# Designing a minibinder for an archaeal DUF1805 protein

The target is a DUF1805 domain-containing protein from Archaea, possibly a single domain of it.

Target sequence: MLVEQVYLENGCALGLKLDMEHAPLLVIRAKKGFVMCGYLNMEVANKLGDVAVRVTGVKSFEDVLNAKAVDVSEAAKKLGITAGMTAKDALNKMI

Starting binder: SKKLAYLEREKELRQEMAKMTKEFIGILLKHFKFLKKIIAEGKVPNEEELKEIKRIEKELIREYKKYVKREREIKKELKKVIEAAKKAQ

A model of the two together, with the target as the first chain:
């Protein structure tokens, strides 16, 4: 398991990478919300009121930061986060 | 009646998926609080903290595997139940 600080323009987030057999679990959490790879169920994230962004096809924290948001929760939209935005830009709005 | 049974099964599967997703996210975010305190502040973990980090890793691997496996199974079953409900009269 790799845990690292992720430095952003507006502050710092915490990254967690869990090595798995096929693809890693990757999460980067900021003060107001998080970005997660793969298996985040956005319908449930919306019910919970989470500020959440989902990305796909990532193997490192750098990959996550450069990836485009494929799904964005309703709470994340209220922060100005939109689908197609990079996860880096989304995380800067979560600081 | 068949259609009603399929619709009730769909509801049950969606409720299970929501419960397990909430549980996994809760476990994940709980451990972020601890890890932030220990690692994000530039602190060198002591022996006890290193043991706890290893325990957290094992728990997260186990819980994530369980979550992914069950969500895939639920999604497969949902697809079948939704299609069956459409064909039922």

All structures and outcomes here are computed, and no experiment supports these estimates of interface quality.

## The faces of the binder's two helices

Q: What happens when the binder's Leu28, in helix 1, changes to Met?

A: The calculation strongly disfavors it. Leu28 rests against Val27 on a target strand, but with Met no reliable complex emerges. Both side chains are hydrophobic, so leucine's compact, branched shape may be what matters.

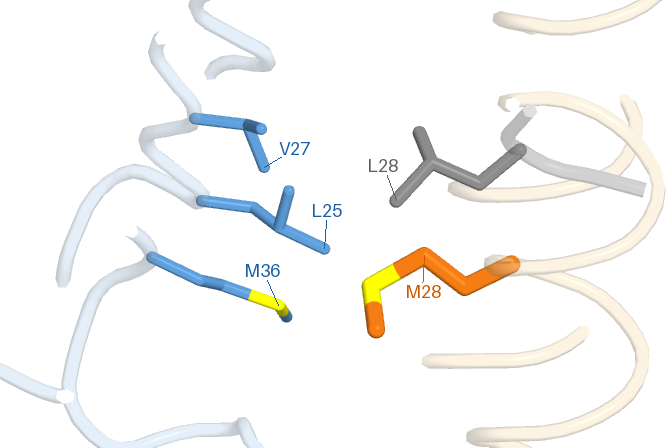
Leu28 to Met near the target's Leu25, Val27 and Met36, with the old side chain gray, the new one orange and target residues blue. Dashes in these pictures mark polar contacts in a single prediction; the description keeps to bonds found in a majority of the models.

Q: How does the binder fare with Glu57 to Tyr, in helix 2?

A: Binding is predicted to suffer greatly. Glu57 lies against the target's Met1 and hydrogen-bonds to its backbone, whereas the Tyr design cannot be placed with confidence. A bulky ring probably cannot reproduce the carboxylate's bond at the target's N-terminus.

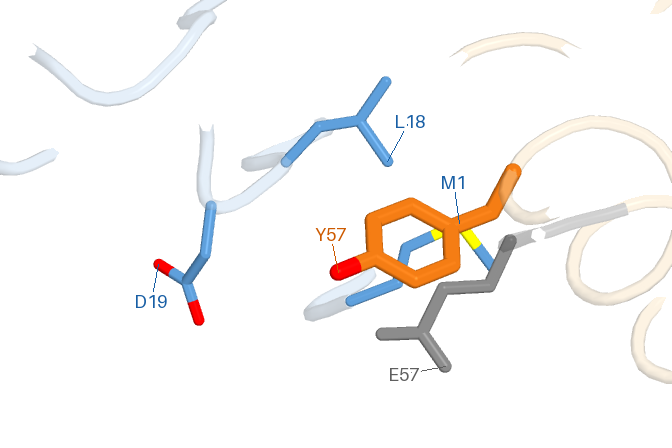
Glu57 to Tyr beside the target's Met1, Leu18 and Asp19.

Q: What about Thr21 to Tyr, in the binder's helix 1?

A: This design is far superior by the score and becomes the current lead. Thr21 reaches only the target's Val44. Tyr spreads across Leu40, Val44, Ala45, Leu48 and Asp50, and hydrogen-bonds to Asp50. A ring tipped with a hydroxyl seems well matched to this hydrophobic patch with an acidic edge. Elsewhere, the binder's Ile39 gains contact with the target's Gln5, and its Tyr64 bonds to the target's Tyr39 backbone.

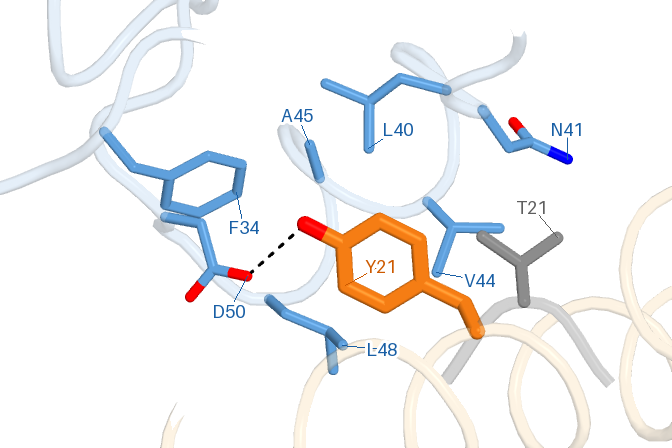
Thr21 to Tyr among the target's Leu40, Val44, Ala45, Leu48 and Asp50.

Q: With Tyr21 carried forward, what does Phe32 to Met do in the same helix?

A: The calculation has no real preference, so Phe stays. Either side chain covers the target's Leu14, Leu16, Val27 and Arg29, although Met costs the binder peripheral contacts with the target's Gln5 and Asn41. Hydrophobic bulk appears to count for more here than aromaticity.

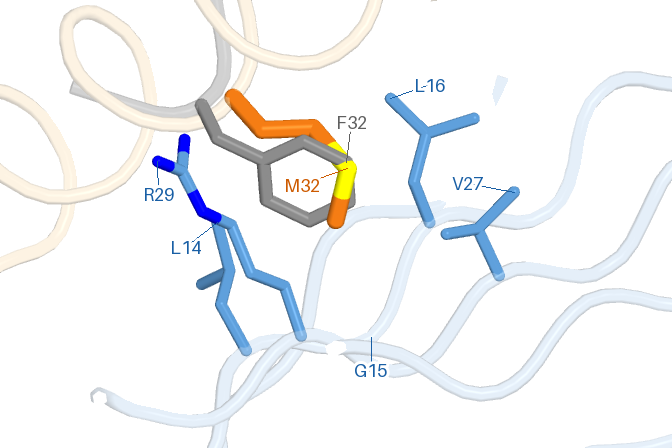
Phe32 to Met over the target's Leu14, Leu16, Val27 and Arg29.

## The target's loops and strands

Q: How is Tyr67 to Arg, in the binder's helix 2, judged?

A: It is heavily disfavored by the calculation. Tyr67 leans on the target's Tyr39 and hydrogen-bonds to the backbone of Asn41, while Arg makes no lasting contact. The binder's Phe24 gains the target's Leu25, but contacts with Asp50 and Asn41 are lost elsewhere. A rigid ring likely suits this loop better than a flexible, charged chain.

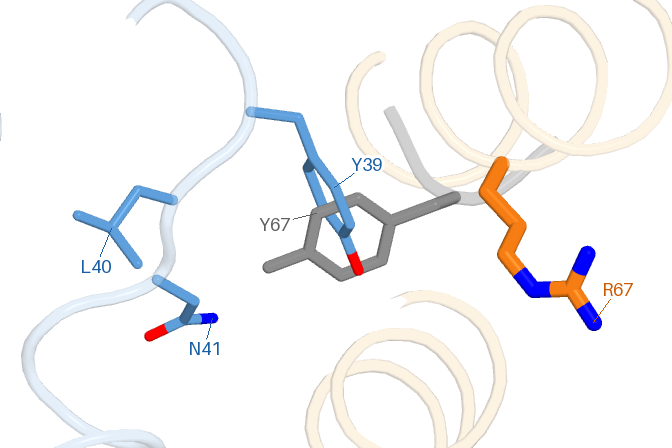
Tyr67 to Arg by the target's Tyr39, Leu40 and Asn41.

Q: What follows from Phe24 to Ala, in the binder's helix 1?

A: The design is far inferior by the score. Phe24 only grazes the target's Leu25 and Met36, yet with Ala the binding mode becomes uncertain. Such light contact does not explain the loss; perhaps the ring supports neighboring binder side chains.

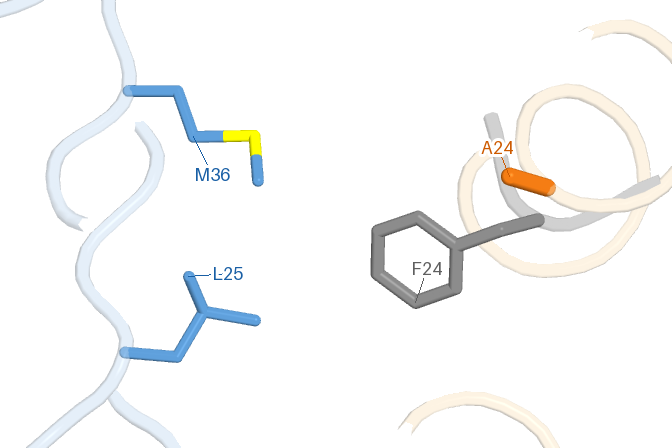
Phe24 to Ala, laid onto the earlier pose, near the target's Leu25 and Met36.

Q: And Ile56 to Thr, in the binder's helix 2?

A: This is predicted to impair binding severely. Ile56 sits against the target's Met1, and Thr yields no dependable complex. Thr keeps the branching but is smaller and polar, presumably a poorer partner for methionine.

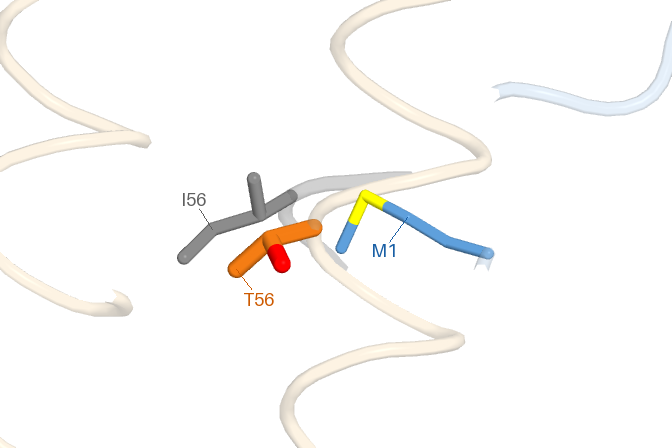
Ile56 to Thr, laid onto the earlier pose, beside the target's Met1.

Q: One turn along, what does Leu60 to Ser bring?

A: The calculation disfavors it by a wide margin. Leu60 meets the target's Leu18, whereas Ser touches Met1 instead. The binder's Leu35 also loses the target's Met1, and its Val68 loses Tyr39. Serine is probably too small and polar to cover this hydrophobic strand.

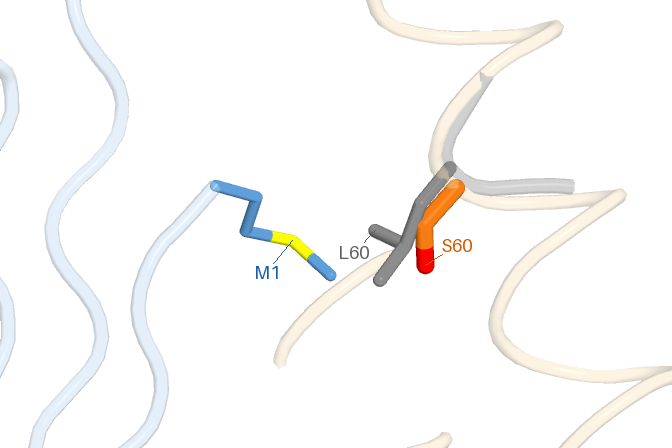
Leu60 to Ser near the target's Met1, with the old binder laid onto the new pose.

Q: Back in the binder's helix 1, what is the effect of Tyr21 to Ala?

A: Predicted binding is greatly impaired. Tyr21 spans the target's patch from Leu40 to Asp50, and Ala leaves the binder without a trustworthy placement. The order of Tyr, then Thr, then Ala suggests that filling this patch matters.

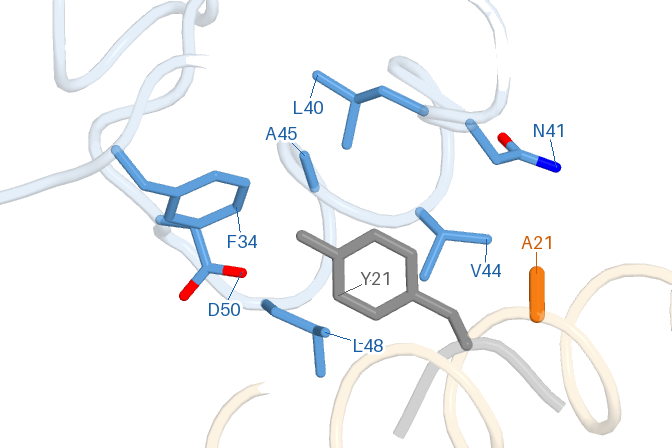
Tyr21 to Ala among the target's Leu40, Val44, Leu48 and Asp50.

Q: How does Glu71 to Ile, in the binder's helix 2, compare with the current lead?

A: By the score it is inferior. Glu71 contacts and hydrogen-bonds to the target's Tyr39 and Asn41, while Ile merely brushes Tyr39. The binder's Tyr64 and Tyr67 also lose their bonds to this loop's backbone. Helix 1 gains some hydrophobic contacts, but these apparently cannot replace the polar network.

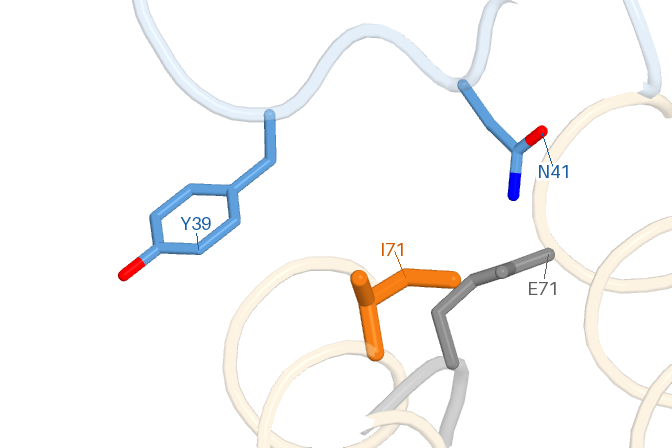
Glu71 to Ile next to the target's Tyr39 and Asn41.

## Around the target's Met1 and Met20

Q: What if the binder's Leu60, in helix 2, changes to Phe?

A: The result is strongly disfavored by the calculation. Phe contacts the target's Met1 and Leu16 in place of Leu18. Farther off, the binder's Tyr21 and Glu71 lose packing contacts, though its Ile25 gains the target's Met36. The larger ring may shift how the whole binder sits.

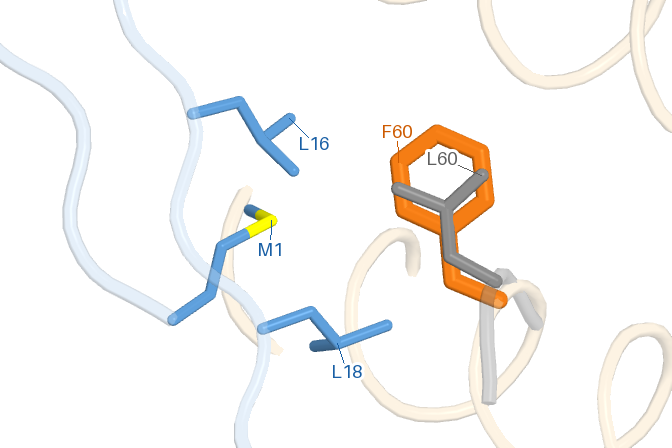
Leu60 to Phe among the target's Met1, Leu16 and Leu18.

Q: Where does Leu35 to Glu, in helix 1, leave the binder?

A: It ends up far inferior by the score. Leu35 nestles against the target's Met1 and Val3, and the Glu design finds no convincing arrangement. Burying a carboxylate among these nonpolar side chains is likely to be costly.

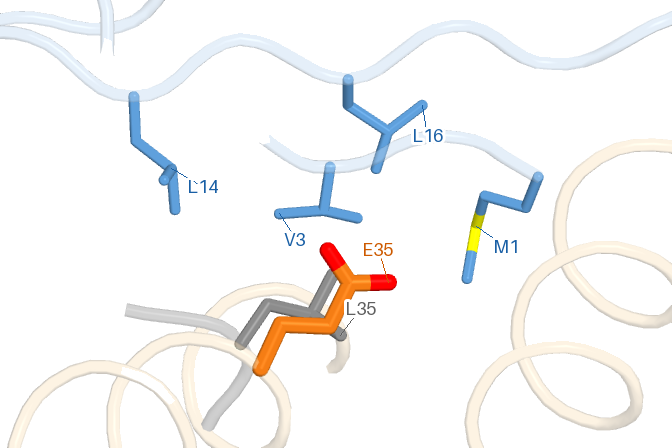
Leu35 to Glu, laid onto the earlier pose, near the target's Met1, Val3, Leu14 and Leu16.

Q: What does the calculation make of the binder's Leu60 to Met?

A: It disfavors the change, though less than Ser or Phe. Met preserves the contact with the target's Leu18, but the binder's neighboring Ile61 loses its own. Taken together, these variants suggest that the site selects for leucine's size and shape as well as its hydrophobicity.

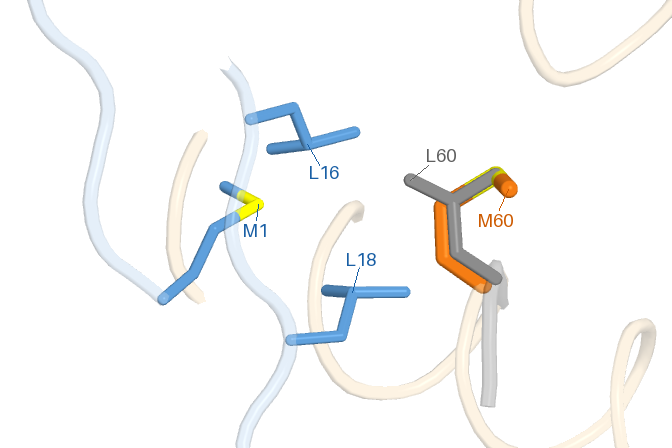
Leu60 to Met near the target's Met1, Leu16 and Leu18.

Q: Further along the binder's helix 2, how does Tyr64 to His turn out?

A: A large loss of binding is predicted. His still meets the target's Met20 and Leu25 and touches Tyr39, but lacks tyrosine's hydrogen bond to the Tyr39 backbone. Other contacts rearrange: the binder's Leu28 moves from the target's Val27 to Leu16, and its Leu60 loses Leu18. The shorter side chain probably cannot bridge the hydrophobic surface and the loop backbone.

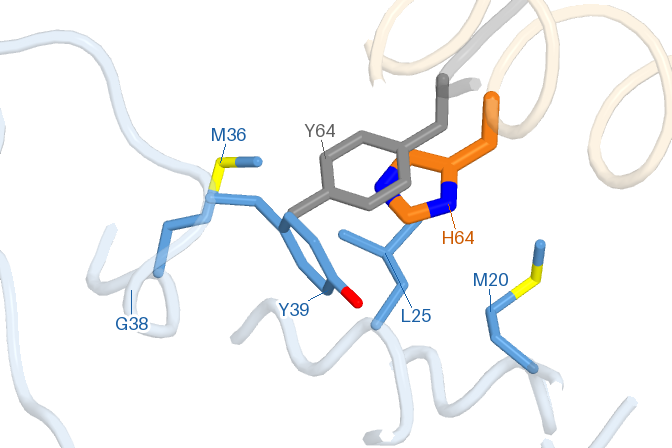
Tyr64 to His among the target's Met20, Leu25 and Tyr39.

## Around the target's Phe34 and Tyr39

Q: What comes of Leu29 to Asn, in the binder's helix 1?

A: It is predicted to improve binding, and this design becomes the current lead. Leu29 lies against the target's Arg29 and Phe34, with a backbone hydrogen bond to Arg29. Asn gives up that packing but still hydrogen-bonds to Arg29. A small amide may be a better neighbor for the charged arginine, though the contacts alone do not explain the gain.

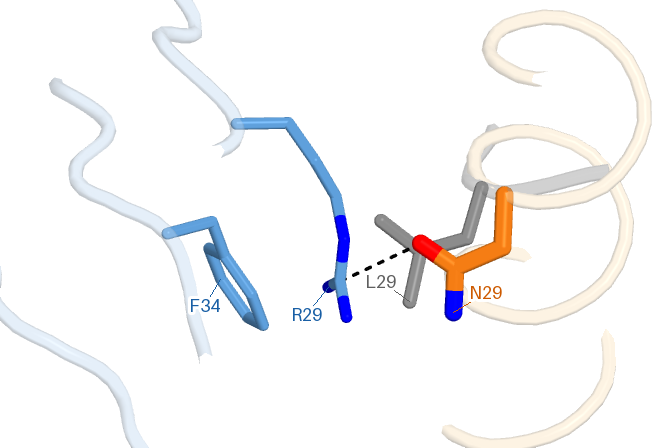
Leu29 to Asn beside the target's Arg29 and Phe34.

Q: With Tyr21 and Asn29 in place, what about Leu28 to Lys next door?

A: The calculation weighs heavily against it. Leu28 contacts the target's Val27, and Lys, like Met before it, gives no credible complex. Both replacements are long and unbranched, which may fit poorly, and Lys also brings charge to a hydrophobic surface.

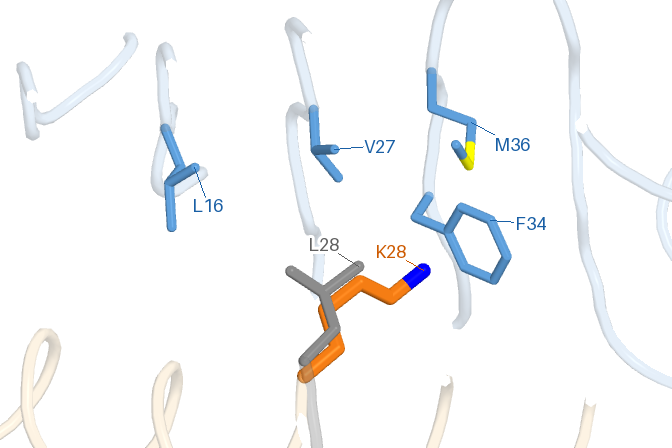
Leu28 to Lys, laid onto the earlier pose, near the target's Leu16, Val27, Phe34 and Met36.

Q: How does Lys75 to Asp, in the binder's helix 2, perform?

A: This design is inferior by the score. Lys75 runs alongside the target's Tyr39 and hydrogen-bonds to it, while Asp holds no stable contact. The binder's Tyr21 does pick up the target's Asn41. Asp is probably too short to reach, although its reversed charge could also matter.

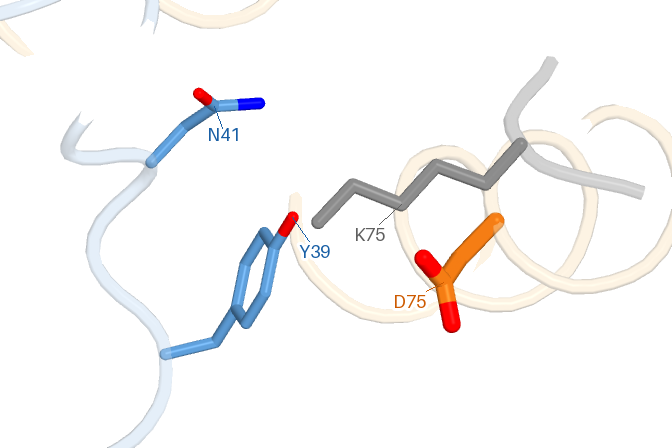
Lys75 to Asp by the target's Tyr39 and Asn41.

Q: What happens with Ile25 to Thr, in the binder's helix 1?

A: The change is predicted to impair binding. Ile25 presses against the target's Phe34, whereas Thr only skims Leu40. The binder's Phe24 and Tyr64 gain contact with the target's Met36, which seemingly does not make up for the lost hydrophobic cover.

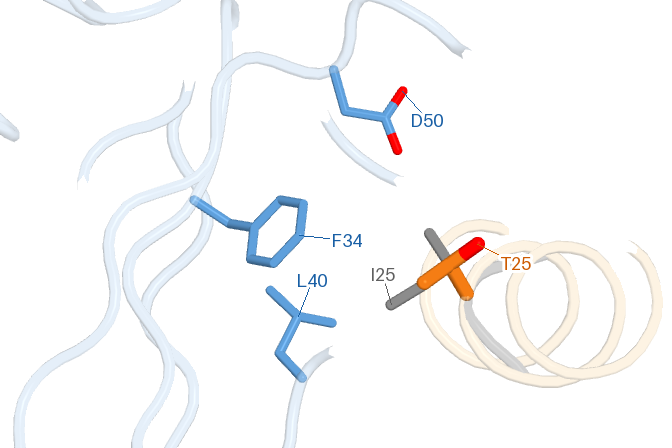
Ile25 to Thr near the target's Phe34, Leu40 and Asp50.

## What this target wants from a binder

The best design overall carries Thr21 to Tyr and Leu29 to Asn. It is far superior to the start by the score, and its interface is predicted with confidence.

Final binder: SKKLAYLEREKELRQEMAKMYKEFIGILNKHFKFLKKIIAEGKVPNEEELKEIKRIEKELIREYKKYVKREREIKKELKKVIEAAKKAQ

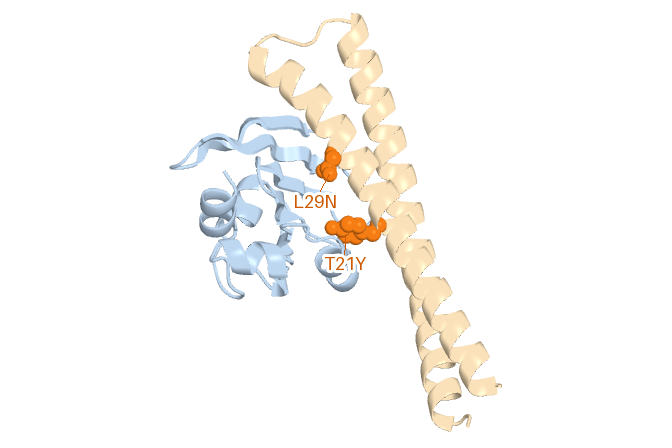
The final complex, with the target pale blue, the binder pale orange and the side chains that differ from the start as orange spheres.

The predictions favor a closely fitted hydrophobic center over the target's strands and N-terminus. On the binder, that means Leu at 28, 35 and 60, Ile at 25 and 56, Phe or Met at 32, and the ring of Phe24 despite its slight contact.

Around that center, they favor side chains that hydrogen-bond. The binder's Tyr21 covers the target's Val44 and Leu48 while reaching Asp50, its Asn29 pairs with the target's Arg29, and its Glu57 holds the Met1 backbone. The target's loop from Tyr39 to Asn41 is best served by the binder's Tyr64, Tyr67, Glu71 and Lys75.

The calculation disfavors placing charged or small polar side chains in the center, shrinking the aromatic residues and removing hydrogen bonds to the loop. Even hydrophobic replacements are disfavored at binder positions 28 and 60, where shape appears to be as important as chemistry.